Fitting a nanobody to a bacterial UPF0033 domain

A surface that mixes nonpolar side chains with acidic groups and exposed backbone poses an awkward problem: a binder has to cover the greasy parts without stripping water from polar groups that it cannot partner. The site on this bacterial UPF0033 domain-containing protein was such a surface, formed by a helical stretch and neighbouring strands. None of the nanobodies described here was made or assayed, and their structures and binding effects are all predictions.

Target sequence: MPDTNTQTLDVRGEICPYPMLRTNRELDDSDPKPESLEVITDHPPALSTIPPEAMKRGYGCEIEEIKPGEWKIKLFK

Starting nanobody: QLQLVESGGGLVQAGGSMRLSCAASRNVANMLMGWHRQAPGKQRELVAKIILRYPYYADSVKGRFTISRDNTKNTVYLQMNSLKVEDTAVYYCAALDFEHGAEYWGQGTQVTVSS

A model of the two together, with the target as the first chain:
Amino acid sequence: MPDTNTQTLDVRGEICPYPMLRTNRELDDSDPKPESLEVITDHPPALSTIPPEAMKRGYGCEIEEIKPGEWKIKLFK
Amino acid sequence: QLQLVESGGGLVQAGGSMRLSCAASRNVANMLMGWHRQAPGKQRELVAKIILRYPYYADSVKGRFTISRDNTKNTVYLQMNSLKVEDTAVYYCAALDFEHGAEYWGQGTQVTVSS
């Protein structure tokens, strides 16, 4: 069933550079590459570090505030 | 397409202040907005960026420069205080549209700081 390859990566409690590094690792090391990845962070700097790196890898990005202080960064192809 | 137009540059004495503006041709509220600069003979470098309400600054400008945005005017600002001769550069506004994988740049505005 290859129609969806969506994962959730929970990096709450982590601070720079780790939310970005873990996201990059997930995108780089998966085989096949994920069609989408949802990253959950409570660290505001991740909102400006994760999306540019994902764009370099061919992913679009949407940022959704789940609740005050927590965001879902949705990466998709 | 998105057009970005910088304004507010010019000549200023060291220790002075200047505010740059970047007017966007449409809504940029969900984009990563930033200011970059390029001094003669150097590579373009990040000065400041902002996503939603969260700014980031290069170490060389922390405490002196402030990035802000007014989404009702589709405008991003760079307030530059305590200017130094080494801040002399062409300043470029940039927008990174993550939803569509697109990057946009203005044509730049010259800032010259004289001693």

Residues are numbered sequentially along each chain, not by an antibody scheme. In the nanobody's CDR2 loop, Lys49 rested on target Ser48, Ile51 on Leu47, Ser48 and Ile63, and Tyr54 on Pro44, Leu47 and Trp71. In CDR3, Leu96 and Phe98 covered the helix around target Pro52 and Met55, and Phe98 shared a backbone hydrogen bond with target Cys61. Each variant was built on the best design so far, called the template.

E99R made the nanobody more likely to bind, by the model. Glu99 in CDR3 had lain against target Glu62, putting two negative charges together. Arginine kept the packing and formed a salt bridge, so the gain probably came from turning repulsion into attraction. This variant became the template.

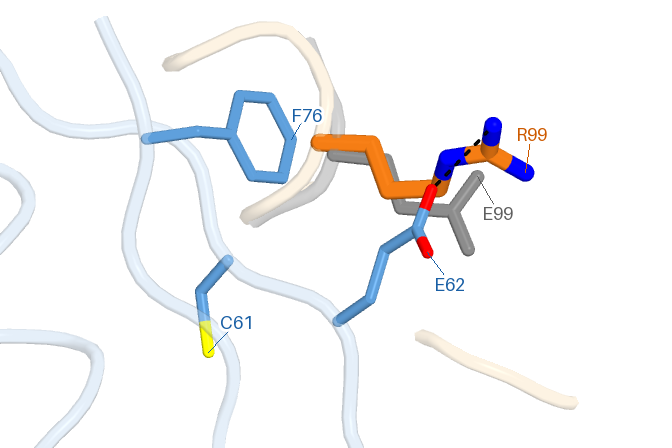
E99R, with the old side chain in gray, the new one in orange, and target Cys61, Glu62 and Phe76 in blue. The close-ups each come from a single predicted structure, whose polar contacts are dashed; only those that persist from model to model count as bonds in the text.

With L32V, predicted binding became much less likely, and the template kept its leucine. This CDR1 residue had packed against target Ser48, whereas the valine variant could not be placed reliably on the target. Valine is shorter and branches closer to the backbone, so it may have failed to reach the helix.

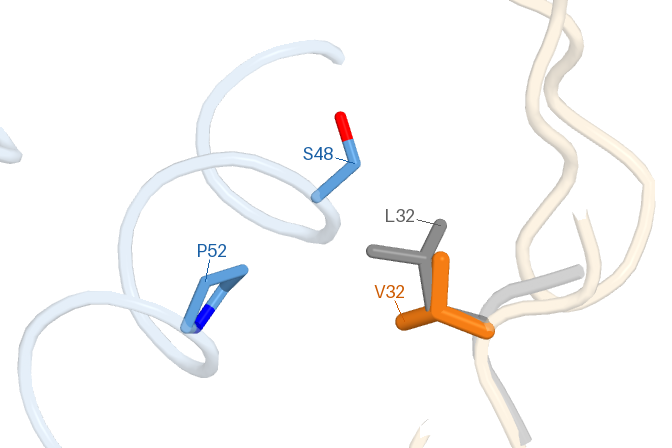
L32V beside target Ser48 and Pro52.

The D97F variant was also far less likely to bind in the model and was dropped. Asp97 in CDR3 had only grazed target Met55, yet with phenylalanine no dependable complex emerged. So slight a contact does not explain the loss; perhaps the aspartate helped hold the loop in shape.

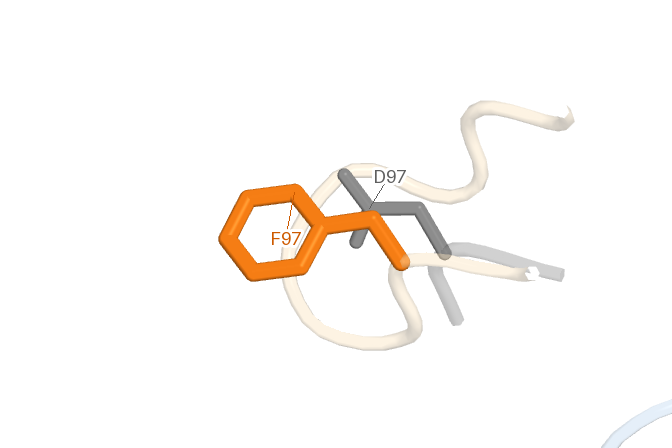
D97F, with no target residue near enough to be drawn.

L32S/F98I lowered the predicted likelihood of binding and was not kept. Leu32 had touched target Ser48, and Phe98 had covered target Pro51, Pro52, Met55 and Cys61. The variant's position on the target was uncertain, and with two contacting residues changed together, the loss could not be assigned to either.

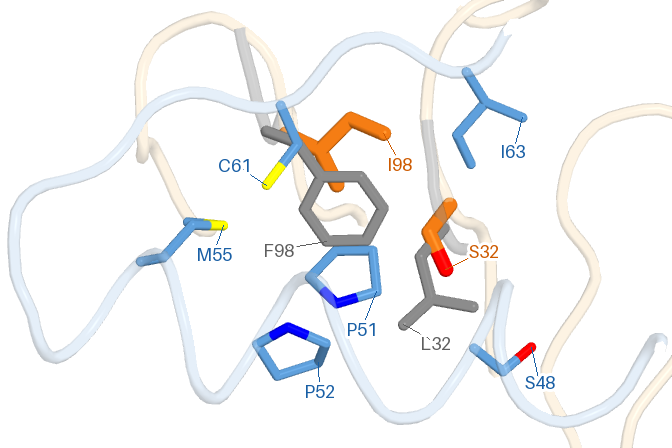
L32S/F98I among target Ser48, Pro51, Pro52, Met55, Cys61 and Ile63.

Y56E/G101M was more likely to bind, by the model, and both substitutions entered the template. In CDR2, Tyr56 had made no consistent contact, while Glu56 lay against target Pro45. In CDR3, Gly101 had merely brushed target Met55, while Met101 extended across Met55, Gly58, Tyr59 and Gly60. A long, flexible side chain plausibly suited this stretch from helix through loop, although either substitution could have supplied the gain.

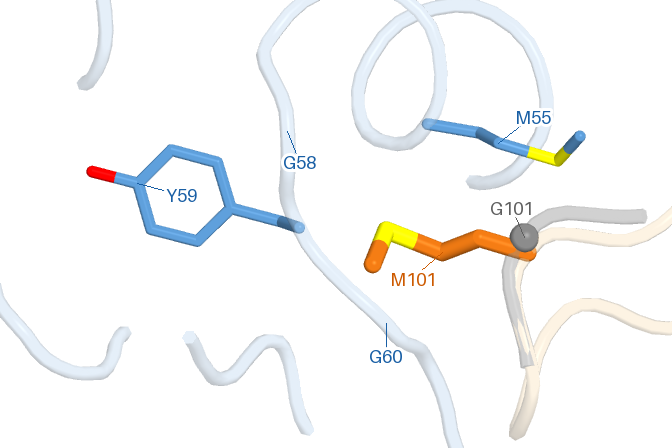
G101M with target Met55, Gly58, Tyr59 and Gly60.

H100Y left the nanobody less likely to bind in the prediction, so histidine stayed. Neither residue at this CDR3 position made lasting contact with the target, and the contacts therefore offered no explanation.

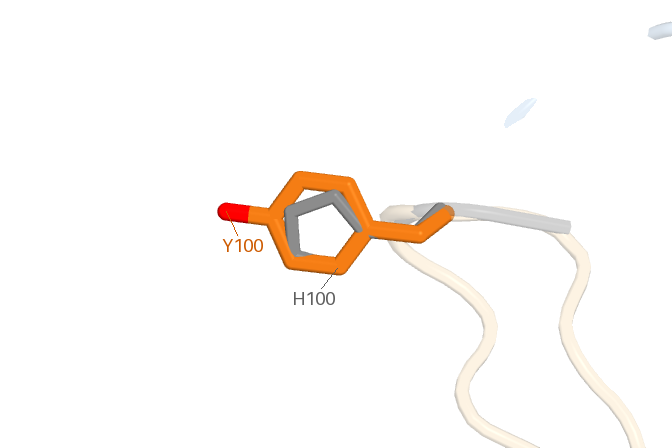
H100Y, with no target residue within drawing distance.

After L52V, modelled binding was much less likely, and the template was unchanged. Leu52 in CDR2 had lightly touched target Leu47 and Ile63; valine grazed only Leu47. Elsewhere, the nanobody's Lys49 lost its hydrogen bond to the backbone of target Ser48, and Glu56 came away from target Pro45. These losses suggested that the leucine helped position the rest of its loop.

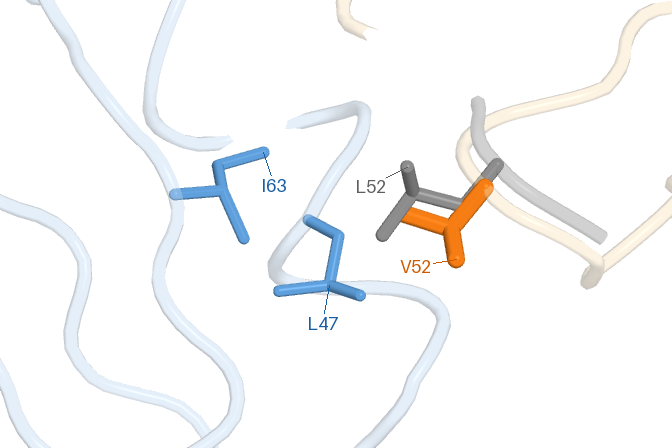
L52V near target Leu47 and Ile63.

F98I/R99N raised the computed likelihood of binding and became the template. Phe98 had at this stage contacted target Pro51, Pro52 and Cys61. Ile98 met Pro51, Met55, Cys61 and Ile63 and preserved the backbone hydrogen bond, while the nanobody's Leu32 gained contact with Pro52. Asn99 gave up the salt bridge to target Glu62 but, like arginine, bonded to the Cys61 backbone. Isoleucine may have fitted better between helix and strand, though its effect was not isolated. F98I had earlier fared poorly alongside L32S, which shows the risk of judging a substitution from one pairing.

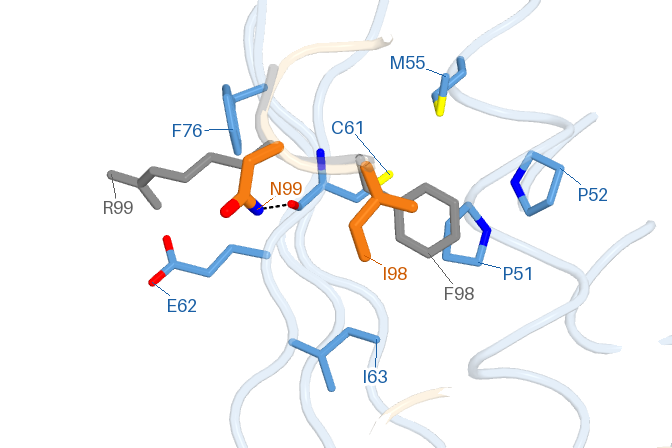
F98I/R99N with target Pro51, Pro52, Met55, Cys61, Glu62, Ile63 and Phe76.

The M101R variant was about as likely to bind as the template, by the model, and methionine was retained. Arginine covered the same target residues, Met55, Gly58, Tyr59 and Gly60, and added a hydrogen bond to the Gly58 backbone. Reach seemed to matter more than charge here. An exposed hydrogen bond often adds little because it replaces one with water.

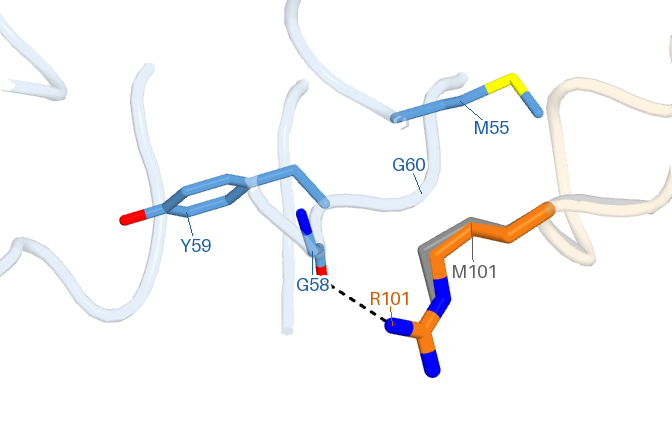
M101R alongside target Met55, Gly58, Tyr59 and Gly60.

I51L made predicted binding far less likely and was set aside. Ile51 in CDR2 had touched target Leu47, Ser48 and Ile63, and leucine lost the Ser48 contact. The two side chains are isomers, so the cause was probably shape: isoleucine branches nearer the backbone and fills a different space.

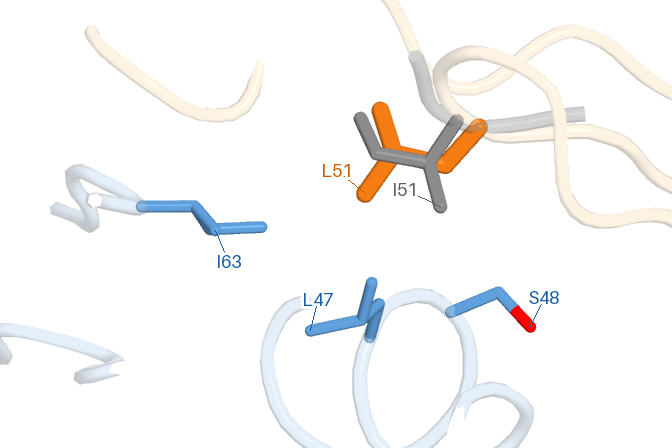
I51L against target Leu47, Ser48 and Ile63.

With N99F, the model found the nanobody more likely to bind, and phenylalanine was carried forward. Asparagine's hydrogen bond to the backbone of target Cys61 gave way to packing against target Glu62 and Phe76. The ring presumably gained more by covering the glutamate's carbon chain and a neighbouring aromatic group than the small amide had gained from its bond.

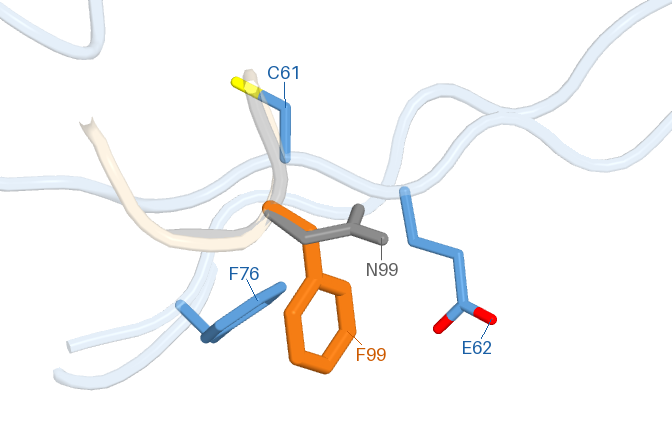
N99F next to target Cys61, Glu62 and Phe76.

A29S/I98F was much less likely to bind, by the model, and was discarded. Neither alanine nor serine at position 29 in CDR1 engaged the target steadily. Phe98 picked up target Pro52 but lost Ile63, and the nanobody's Leu32 no longer reached Pro52. A new backbone hydrogen bond between Phe99 and target Cys61 did not compensate. The contacts pointed to a poorer fit for the ring at 98, but an indirect effect of Ser29 could not be excluded.

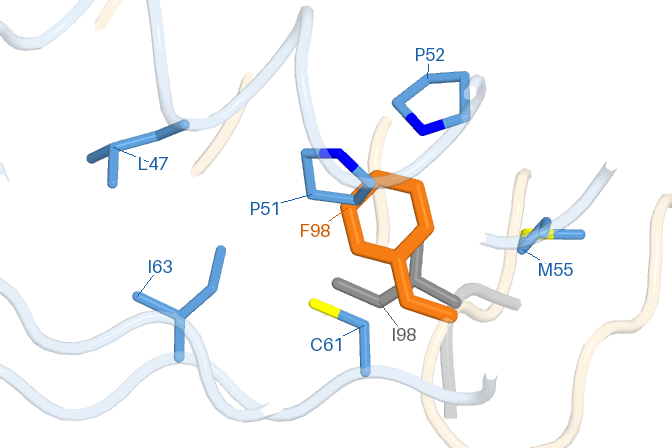
I98F amid target Leu47, Pro51, Pro52, Met55, Cys61 and Ile63.

E56L/F99Y left the predicted likelihood of binding essentially unchanged, so the template stood. Leu56 lay on target Pro45 as glutamate had. Tyr99 kept the contacts with target Glu62 and Phe76 and added a backbone hydrogen bond with Cys61. Unless opposing effects cancelled, position 56 did not require a charge and position 99 accepted either ring.

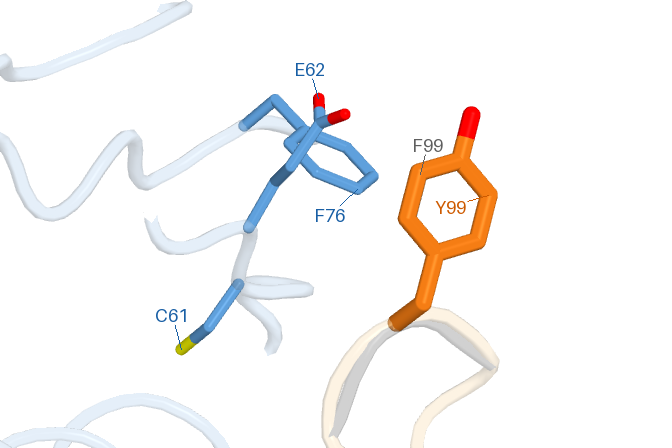
F99Y with target Cys61, Glu62 and Phe76.

F99E/M101G, which restored two starting residues, was less likely to bind in the model and was not adopted. Glu99 again placed a negative charge beside target Glu62 and lacked the ring's contact with Phe76. Gly101 only skimmed target Met55, leaving Gly58, Tyr59 and Gly60 uncovered. Repulsion and lost packing could both have contributed.

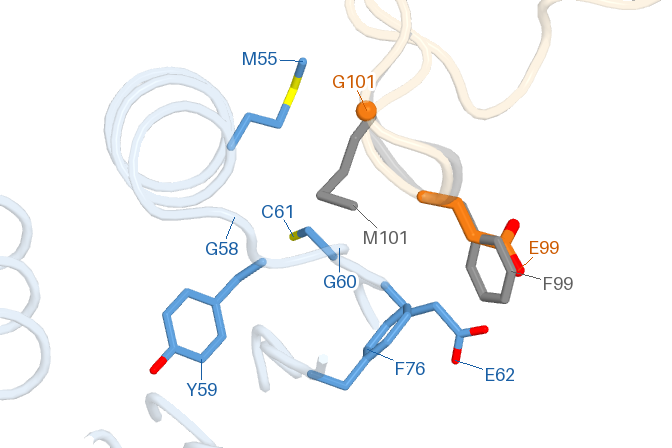
F99E/M101G with target Met55, Gly58 through Glu62, and Phe76.

For R53Y/E56Y, the prediction was again that binding was less likely, and neither substitution was kept. Arg53 in CDR2 had formed a salt bridge with target Glu65, whereas Tyr53 found no stable partner. Tyr56 maintained the contact with target Pro45 and added Thr49. The missing salt bridge was a plausible cause, although the bulkier residue at 56 might have shared the blame.

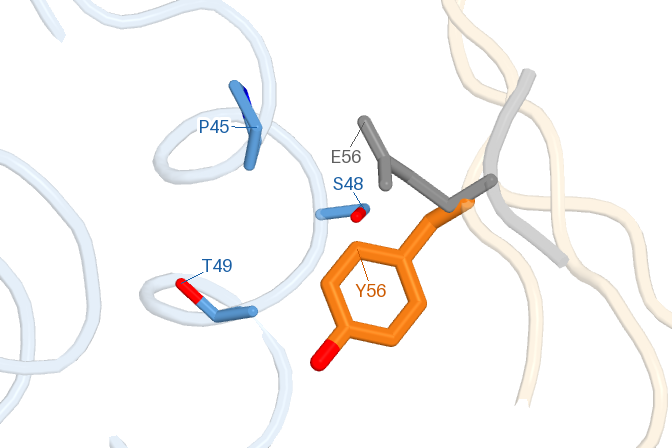
E56Y near target Pro45, Ser48 and Thr49.

L32D/K49N sharply reduced the modelled likelihood of binding and was rejected. Leu32 had covered target Ser48 and Pro52, while Lys49 had leaned on Ser48 and hydrogen-bonded to its backbone. No trustworthy arrangement was obtained for the variant. Burying an aspartate is costly, and asparagine may have been too short to replace lysine, but the two effects were not separated.

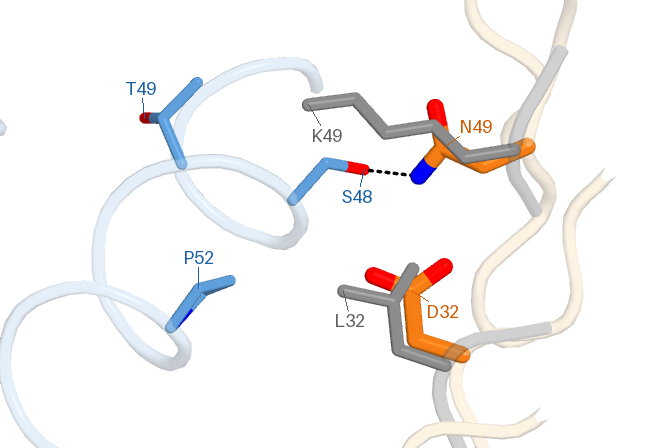
L32D/K49N beside target Ser48, Thr49 and Pro52.

I51L, now made on the template carrying Phe99, was less likely to bind by the model, so isoleucine remained. Leucine again held target Leu47 and Ile63 but missed Ser48. The penalty was smaller than before, yet the preference for isoleucine held in both backgrounds.

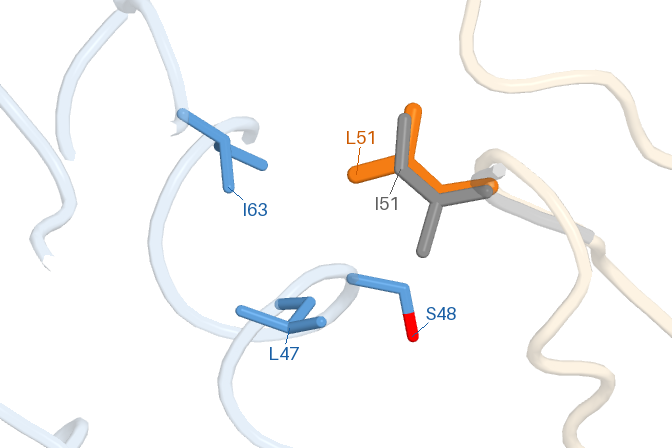
I51L with target Leu47, Ser48 and Ile63.

The best design overall was the template established by N99F. It differed from the starting nanobody by Y56E/F98I/E99F/G101M and was predicted to be far more likely to bind, with a confidently modelled interface.

Final nanobody: QLQLVESGGGLVQAGGSMRLSCAASRNVANMLMGWHRQAPGKQRELVAKIILRYPEYADSVKGRFTISRDNTKNTVYLQMNSLKVEDTAVYYCAALDIFHMAEYWGQGTQVTVSS

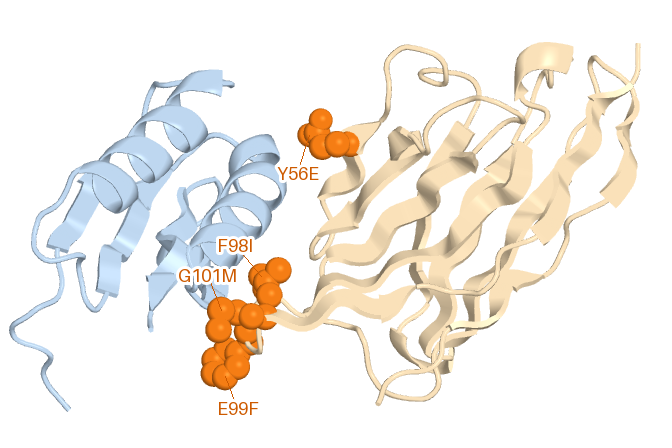
The whole final complex, with the target in pale blue, the nanobody in pale orange, and side chains that differ from the start as orange spheres.

Along the target's helical stretch, the predictions favored closely fitted, mostly nonpolar side chains: the binder's Leu32 on target Ser48 and Pro52, and Ile51 on target Leu47, Ser48 and Ile63, with the binder's Leu52 apparently supporting its loop. Tyr54 and Leu96 also carried this interface, though neither was varied. The favored designs kept Lys49 bonded to the backbone of target Ser48 and Arg53 paired with target Glu65, while either glutamate or leucine at 56 appeared to serve against target Pro45.

Toward the strands, the predictions favored isoleucine at binder position 98, reaching target Ile63 while pairing with the Cys61 backbone, although that evidence came from paired substitutions. They also favored an aromatic ring at 99 over target Glu62 and Phe76, and a long side chain at 101, methionine or arginine, across target Met55 and the adjoining loop. They argued against an acid facing target Glu62, shorter side chains at binder positions 32 and 52, leucine at 51, and phenylalanine at 97 or tyrosine at 100, where having little contact with the target did not make a residue safe to change.